Scientist: The target is a plasmid stabilization system protein from Campylobacterales: MQQTPYLSKDFLSQLDAILDFYSKDSIETTRAFYSELVERLKSISYMPYRFRKNKTINREDTRDLIFKGYVVVFRIEQDHIKILAIYKHNLTPYS

The starting binder is an antibody Fv, numbered sequentially along each chain: VH: EVTLKESGPALVKPTQTLTLTCTFSGFSSSLSDVTAGWIRQPPGKALEWLANIWPFDQKVYNPSLKNRLTISKDTSKNQVVLTMTNMDPVDTATYYCARSLGGILDVWGQGTMVTVSS VL: DIQMTQSPSSLSASVGDRVTITCLASEDINKRLAWYQQKPGKAPKLLIYAASRLQSGVPSRFSGSGSGTDYTLTISSLQPEDFATYYCQQRKSLSLTFGGGTKVEIK

Folding the sequences together gives this model.
Amino acid sequence: MQQTPYLSKDFLSQLDAILDFYSKDSIETTRAFYSELVERLKSISYMPYRFRKNKTINREDTRDLIFKGYVVVFRIEQDHIKILAIYKHNLTPYS
Amino acid sequence: EVTLKESGPALVKPTQTLTLTCTFSGFSSSLSDVTAGWIRQPPGKALEWLANIWPFDQKVYNPSLKNRLTISKDTSKNQVVLTMTNMDPVDTATYYCARSLGGILDVWGQGTMVTVSS
Amino acid sequence: DIQMTQSPSSLSASVGDRVTITCLASEDINKRLAWYQQKPGKAPKLLIYAASRLQSGVPSRFSGSGSGTDYTLTISSLQPEDFATYYCQQRKSLSLTFGGGTKVEIK
Repeated sequence: MQQTPYLSKDFLSQLDAILDFYSKDSIETTRAFYSELVERLKSISYMPYRFRKNKTINREDTRDLIFKGYVVVFRIEQDHIKILAIYKHNLTPYS
Repeated sequence: EVTLKESGPALVKPTQTLTLTCTFSGFSSSLSDVTAGWIRQPPGKALEWLANIWPFDQKVYNPSLKNRLTISKDTSKNQVVLTMTNMDPVDTATYYCARSLGGILDVWGQGTMVTVSS
Repeated sequence: DIQMTQSPSSLSASVGDRVTITCLASEDINKRLAWYQQKPGKAPKLLIYAASRLQSGVPSRFSGSGSGTDYTLTISSLQPEDFATYYCQQRKSLSLTFGGGTKVEIK
């Protein structure tokens, strides 16, 4: 059974902020980022447990998609895949 | 090049349900990947945003109208559909569809005028 | 809802004049603001996004500025084809709102 992604309101708000950040380069560049991200989100439904477990939440059903320096957090649920959040992969300046 | 065209009735009676269709042409990706929205403009008045539909059928509505609005995609026809219930003369407006990128409405249809009267 | 207050509601200016239109948000919108131009009988057209970024194909006489709650659209040298109504629109919220519009008339 194909699990269709469901975009949470938190994810949409976080994505909107990221699109705003990219829009400073150009609308065209931002649309390319957005289109590629949507295609990657579609791919999650194919064998979703192949993605690495989210270390912070630390649940077997909660996984990370890494995309262009961003982390997309998703949860594998019975009927669908819930996209919980997107945030910049933090490269700690003191590490 | 992406173009959008609105279609629907020019005249609606009070209390009826309005159904509007926005047809996308000239795009290289699936409509399922597109965020789209509807905006209306009463004659001589300001623009009012109604709804957006995101990929995977995720929907956001104008809070003041959410009980009257339904937005959907028909990807087989490259269409975004808006329904608005219980129409009233105050809802007389030009209705536009637009492509959205994070709330930026970068491509607009030409608009369709809907008059609500007895 | 984030309220957008646009001023003036209308203005008249001569070709070559510098025109300034302001938009005030009811809360900090962190430059998540767009400007649209609408000519009579036509659909709106995107001019500026991210408060200050010009959309492709928009003449350089148009500029945007501002931060926080206060935003400005400027036309540095008004041309006859700039007769239109201008709208600001916030995108800080997923629920979009527009300003009331500013009608620019050419003397």

Where do they meet?

Colleague: Mostly along the target's helices. Heavy W54, P55 and F56 cover a largely hydrophobic patch including target L7, L12, Y34 and V38. Heavy D33 pairs with target K42, heavy D106 with target R31, and light R91 with target D16 and D20. Nothing here is measured; every structure and effect on binding is a model's prediction.

Scientist: How does the light R53N mutant fare against the start?

Colleague: About equally, by prediction. Both side chains lie against target K24 from CDR-L2. Asparagine adds a hydrogen bond to that residue's backbone without evident benefit, so the start remains the current lead.

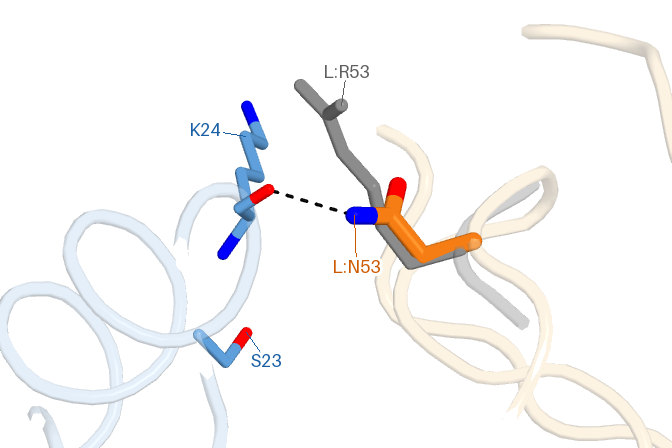
Light R53N near target S23 and K24, with the old side chain gray, the new one orange and target residues blue. Dashes in these pictures mark polar contacts in a single prediction; the discussion ignores those that don't recur across predictions.

Scientist: What is your verdict on heavy S32T/light R91D: help, hindrance or neither?

Colleague: Neither, as modelled. Heavy T32 still touches target K42 but loses the hydrogen bond. Light D91 replaces salt bridges to target D16 and D20 with like charges, while the heavy CDR-H3 backbone gains hydrogen bonds to target D16 and R31. Those gains may compensate, or the bridges may be worth little.

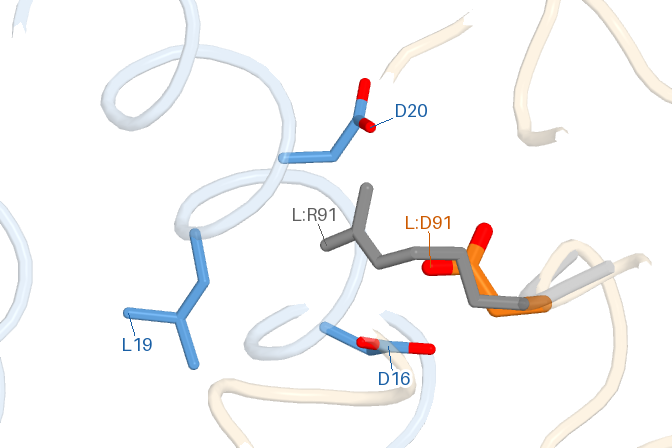
Light R91D near target D16, L19 and D20.

Scientist: Evaluate light Q55E: better binder, worse or equivalent?

Colleague: Equivalent, in the prediction. Either residue at this CDR-L2 position only grazes target I27, so the added charge probably has little to act on.

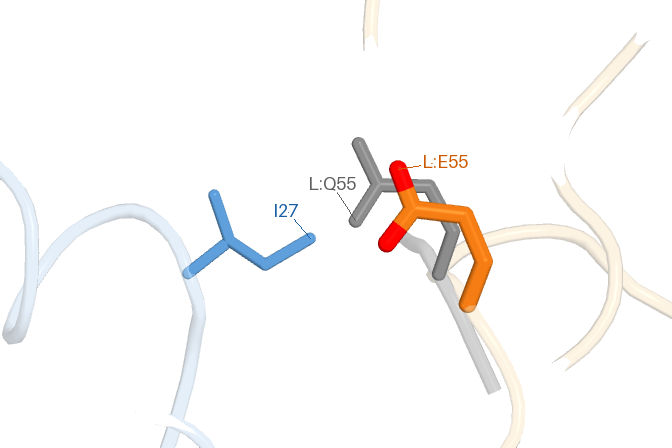
Light Q55E beside target I27.

Scientist: Does heavy W54V/light Y49L hurt binding?

Colleague: No, predicted binding is essentially unchanged. Valine gives up most of tryptophan's contact with target L12 and Y34. In the light framework, leucine still meets target S23 but loses the hydrogen bond to its backbone and the contact with I27. Light A50 now reaches target K24, which may offset some of the loss.

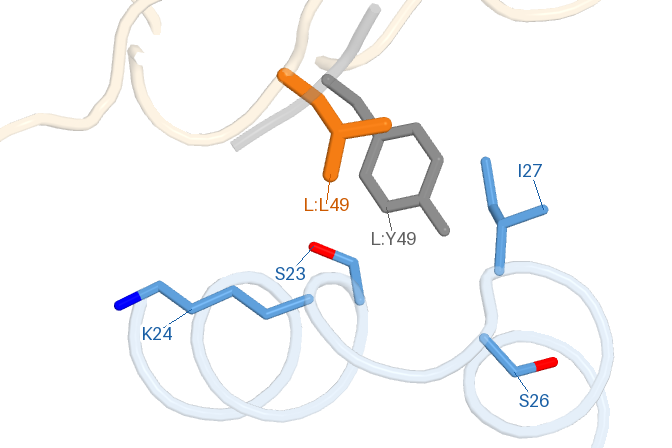
Light Y49L with target S23, K24, S26 and I27.

Scientist: Would light K92D compromise the hold on the target?

Colleague: Yes, the computed hold weakens. This CDR-L3 lysine only brushes target D16, and aspartate makes no lasting contact. That explains little, though turning a positive charge negative near an acidic residue could be unfavorable even at a distance.

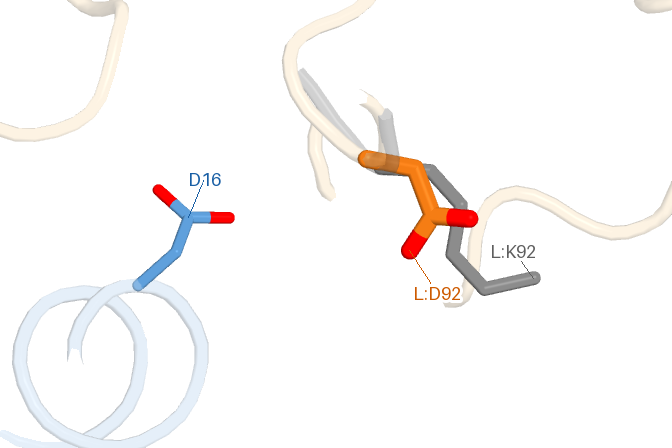
Light K92D near target D16.

Scientist: Does heavy V60S leave binding unchanged?

Colleague: Yes, it is expected to stay about the same. Valine and serine both skim target K9 from CDR-H2, suggesting a peripheral position. The start is still the current lead.

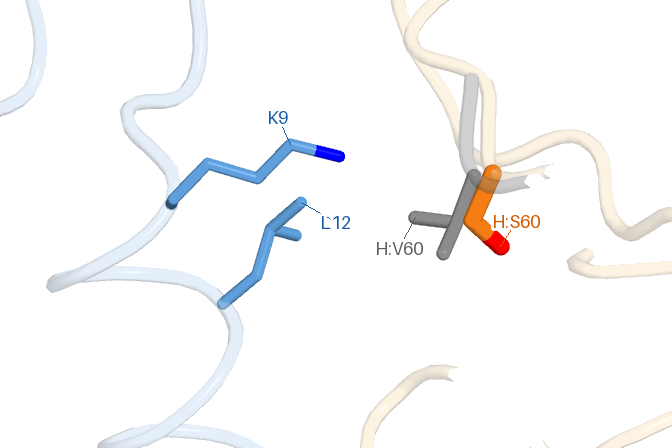
Heavy V60S with target K9 and L12.

Scientist: How does heavy S32R/F56I fare?

Colleague: It is predicted to fare worse. Arginine loses serine's hydrogen bond to target K42 and puts a positive charge near it. Isoleucine keeps much of phenylalanine's hydrophobic contact but no longer reaches K42, and heavy D33 loses its salt bridge there too. Disruption around that lysine may be the cost, but neither change can be blamed alone.

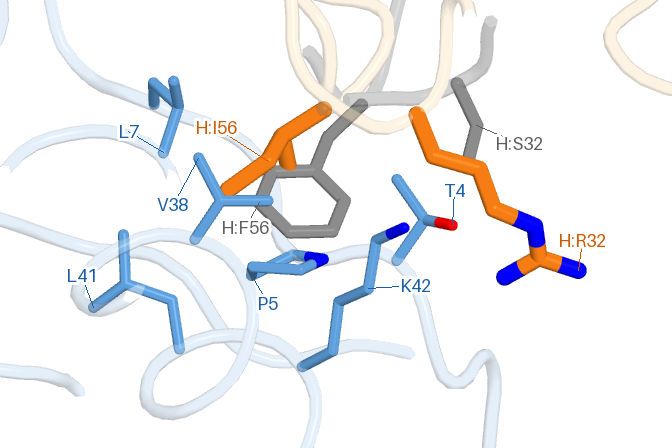
Heavy S32R/F56I with target T4, P5, L7, V38, L41 and K42.

Scientist: Is light R91N a help, a hindrance or neither?

Colleague: A predicted help, and this mutant becomes the current lead. The CDR-L3 arginine's salt bridges to target D16 and D20 give way to a faint touch on D20, so contacts don't explain the gain. Perhaps arginine is costly to accommodate here, and asparagine relieves that without the repulsion aspartate could bring in the earlier pair.

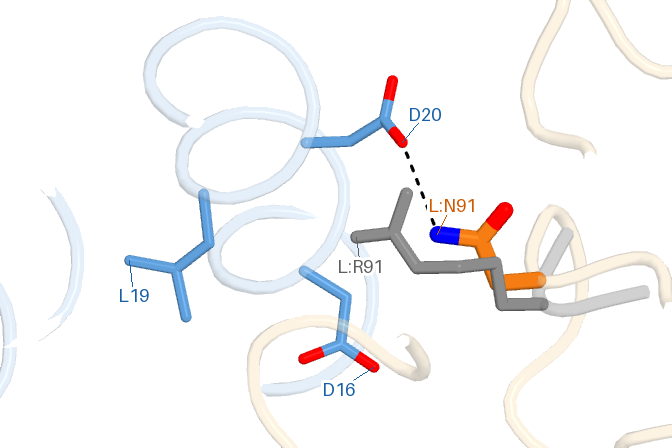
Light R91N near target D16, L19 and D20.

Scientist: On that background, is heavy T35W/W54L better, worse or equivalent?

Colleague: A worse binder, as computed. Tryptophan at heavy 35 leans on target Y34 but loses threonine's hydrogen bond to it, while leucine at heavy 54 keeps contact with target L12. Contacts also shift across the light chain. The lost bond or added bulk might be responsible, though the changes aren't separated.

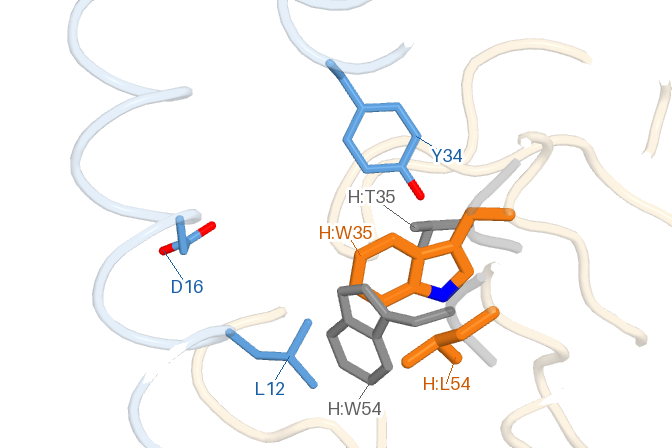
Heavy T35W/W54L with target L12, D16 and Y34.

Scientist: Does heavy D106Y hurt binding?

Colleague: No, modelled binding hardly moves. This CDR-H3 position exchanges a salt bridge with target R31 for contact between tyrosine and target I27. It looks like an even trade, and the current lead stays.

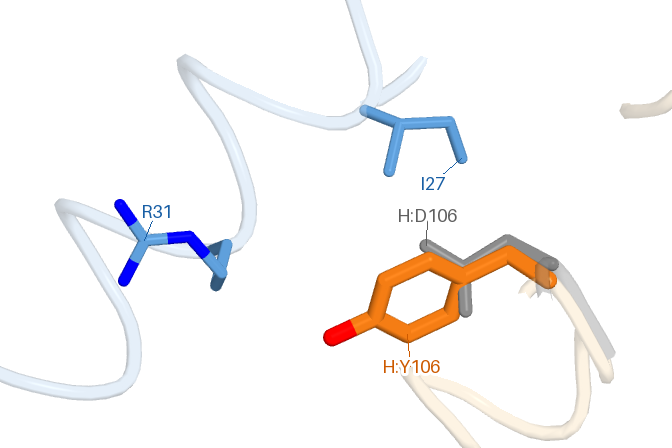
Heavy D106Y with target I27 and R31.

Scientist: Would heavy G103Y loosen the hold?

Colleague: Yes, the predicted hold is far weaker. Glycine scarcely meets target D16, whereas tyrosine rests against it and bonds to it through its own backbone. Added contacts don't account for such a drop. CDR-H3 may need glycine's small size or backbone freedom here.

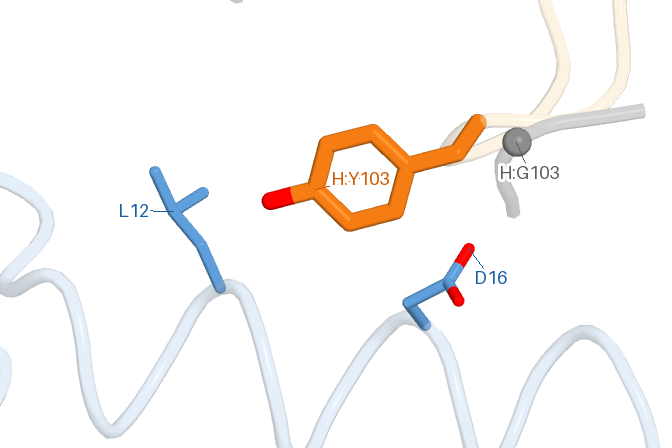
Heavy G103Y near target L12 and D16.

Scientist: Does light Y49W leave binding unchanged?

Colleague: Essentially yes, by prediction. Tryptophan loses tyrosine's contact and hydrogen bond with target S23, but keeps I27 and adds S26. This framework position seems tolerant.

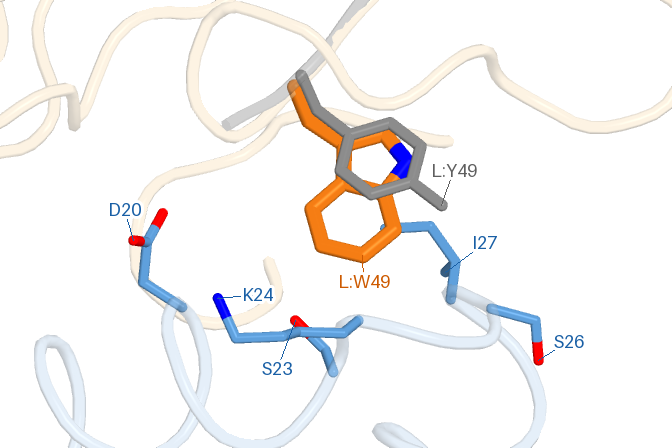
Light Y49W with target D20, S23, K24, S26 and I27.

Scientist: How does heavy D33K compare with the current lead?

Colleague: It fares better in the prediction. The CDR-H1 aspartate pairs with target K42 but also sits near the acidic E39. Lysine bridges to E39 instead and lies along target S35 and V38. Removing the repulsion while covering more helix plausibly explains the gain. The current lead now carries heavy D33K/light R91N.

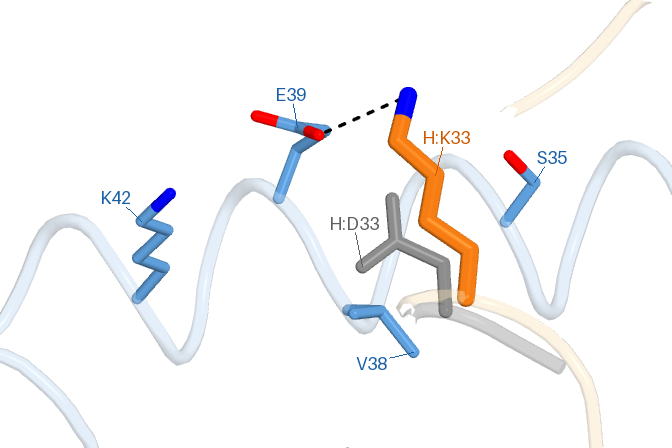
Heavy D33K with target S35, V38, E39 and K42.

Scientist: And your verdict on light L94Y?

Colleague: A large hindrance to predicted binding. The CDR-L3 leucine nestles against target K9, L12 and S13. Tyrosine keeps L12 and S13 and adds hydrogen bonds to the backbone of K9 and S13, so the contacts offer no clear cause. The larger, rigid ring may fit poorly where leucine sits comfortably.

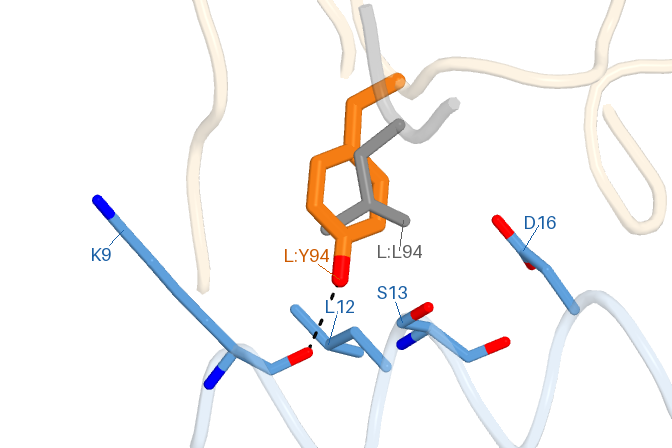
Light L94Y with target K9, L12, S13 and D16.

Scientist: Evaluate heavy F56Y/light Y49N: better, worse or equivalent?

Colleague: Equivalent, as modelled. Heavy Y56 keeps target T4, P5, L7 and V38, and gains a hydrogen bond to the V38 backbone while losing L41 and K42. Light N49 leaves target S23 and I27 to bond with D20, which also gains a salt bridge from light R32. Gains and losses may cancel, and neither change is kept.

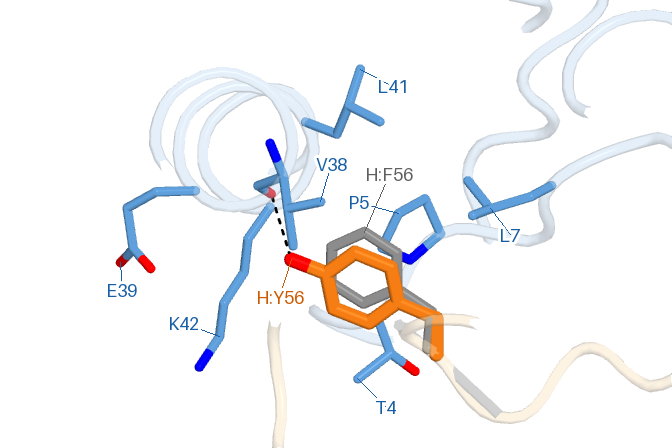
Heavy F56Y with target T4, P5, L7, V38, E39, L41 and K42.

Scientist: Does heavy I104R/D106Y hurt binding?

Colleague: No, it is predicted to help, and both changes join the current lead. Isoleucine only grazes the target, whereas arginine forms a salt bridge with target D20 and a hydrogen bond to the L19 backbone. Heavy Y106 again trades target R31 for I27, and removes an acid from near target E28. Light R32 also gains a bridge to target D20. Since D106Y alone is neutral on an earlier lead, arginine may matter more, but it is never tested alone.

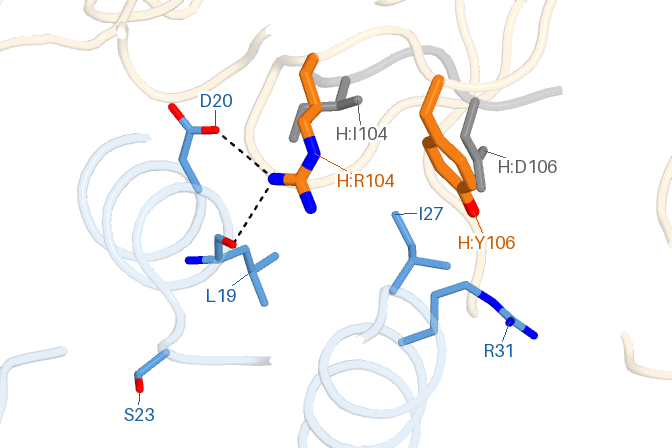
Heavy I104R/D106Y with target L19, D20, S23, I27 and R31.

Scientist: Would heavy P55Y/light R53Y compromise the hold?

Colleague: Yes, severely, according to the prediction. Heavy Y55 meets target Y34 and V38 as proline does, but heavy T35 loses its bond to Y34 and heavy K33 lies less closely along the helix. Light Y53 moves to target K24, giving up arginine's hydrogen bonds to the backbone of F21 and Y22. Proline may shape CDR-H2, or those bonds may matter; the pair can't tell us which.

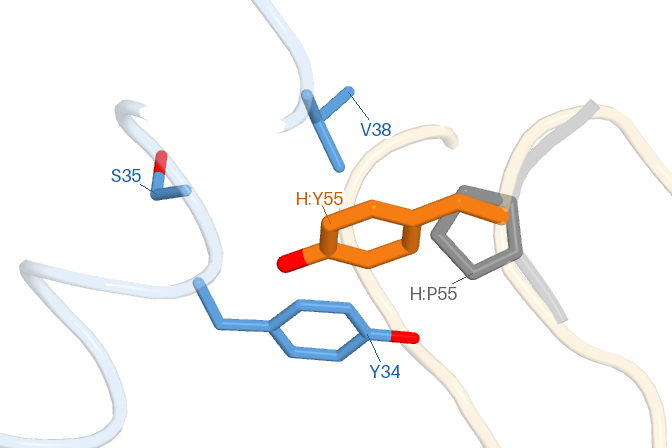
Heavy P55Y with target Y34, S35 and V38.

Scientist: Which design ranks highest overall?

Colleague: The one with heavy D33K/I104R/D106Y and light R91N. It is predicted to bind far better than the start, with a confidently modelled interface: VH: EVTLKESGPALVKPTQTLTLTCTFSGFSSSLSKVTAGWIRQPPGKALEWLANIWPFDQKVYNPSLKNRLTISKDTSKNQVVLTMTNMDPVDTATYYCARSLGGRLYVWGQGTMVTVSS VL: DIQMTQSPSSLSASVGDRVTITCLASEDINKRLAWYQQKPGKAPKLLIYAASRLQSGVPSRFSGSGSGTDYTLTISSLQPEDFATYYCQQNKSLSLTFGGGTKVEIK

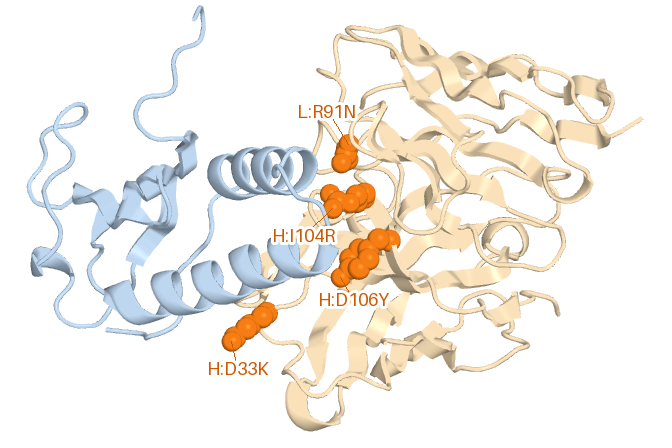
The final complex, with the target pale blue, the binder pale orange and the side chains that differ from the start as orange spheres.

Scientist: So what does this target want from a binder?

Colleague: The predictions favor well-placed positive charges: lysine at heavy 33 for target E39, and arginine at heavy 104 for target D20, accompanied by heavy Y106 against target I27. At light 91 they prefer a small, neutral asparagine, which hydrogen-bonds to target D20 in the final complex. Heavy W54, P55, F56 and L101 and light L94 supply hydrophobic contact, while heavy T35 and light R53 add hydrogen bonds. Light 49 and 55 and heavy 60 appear tolerant.

They disfavor tyrosine at heavy 103 or light 94, despite the extra hydrogen bonds, and aspartate at light 92. Heavy S32R/F56I, heavy T35W/W54L and heavy P55Y/light R53Y are disfavored as pairs. Here, fit and the surrounding charges seem a better guide to predicted binding than added contacts alone.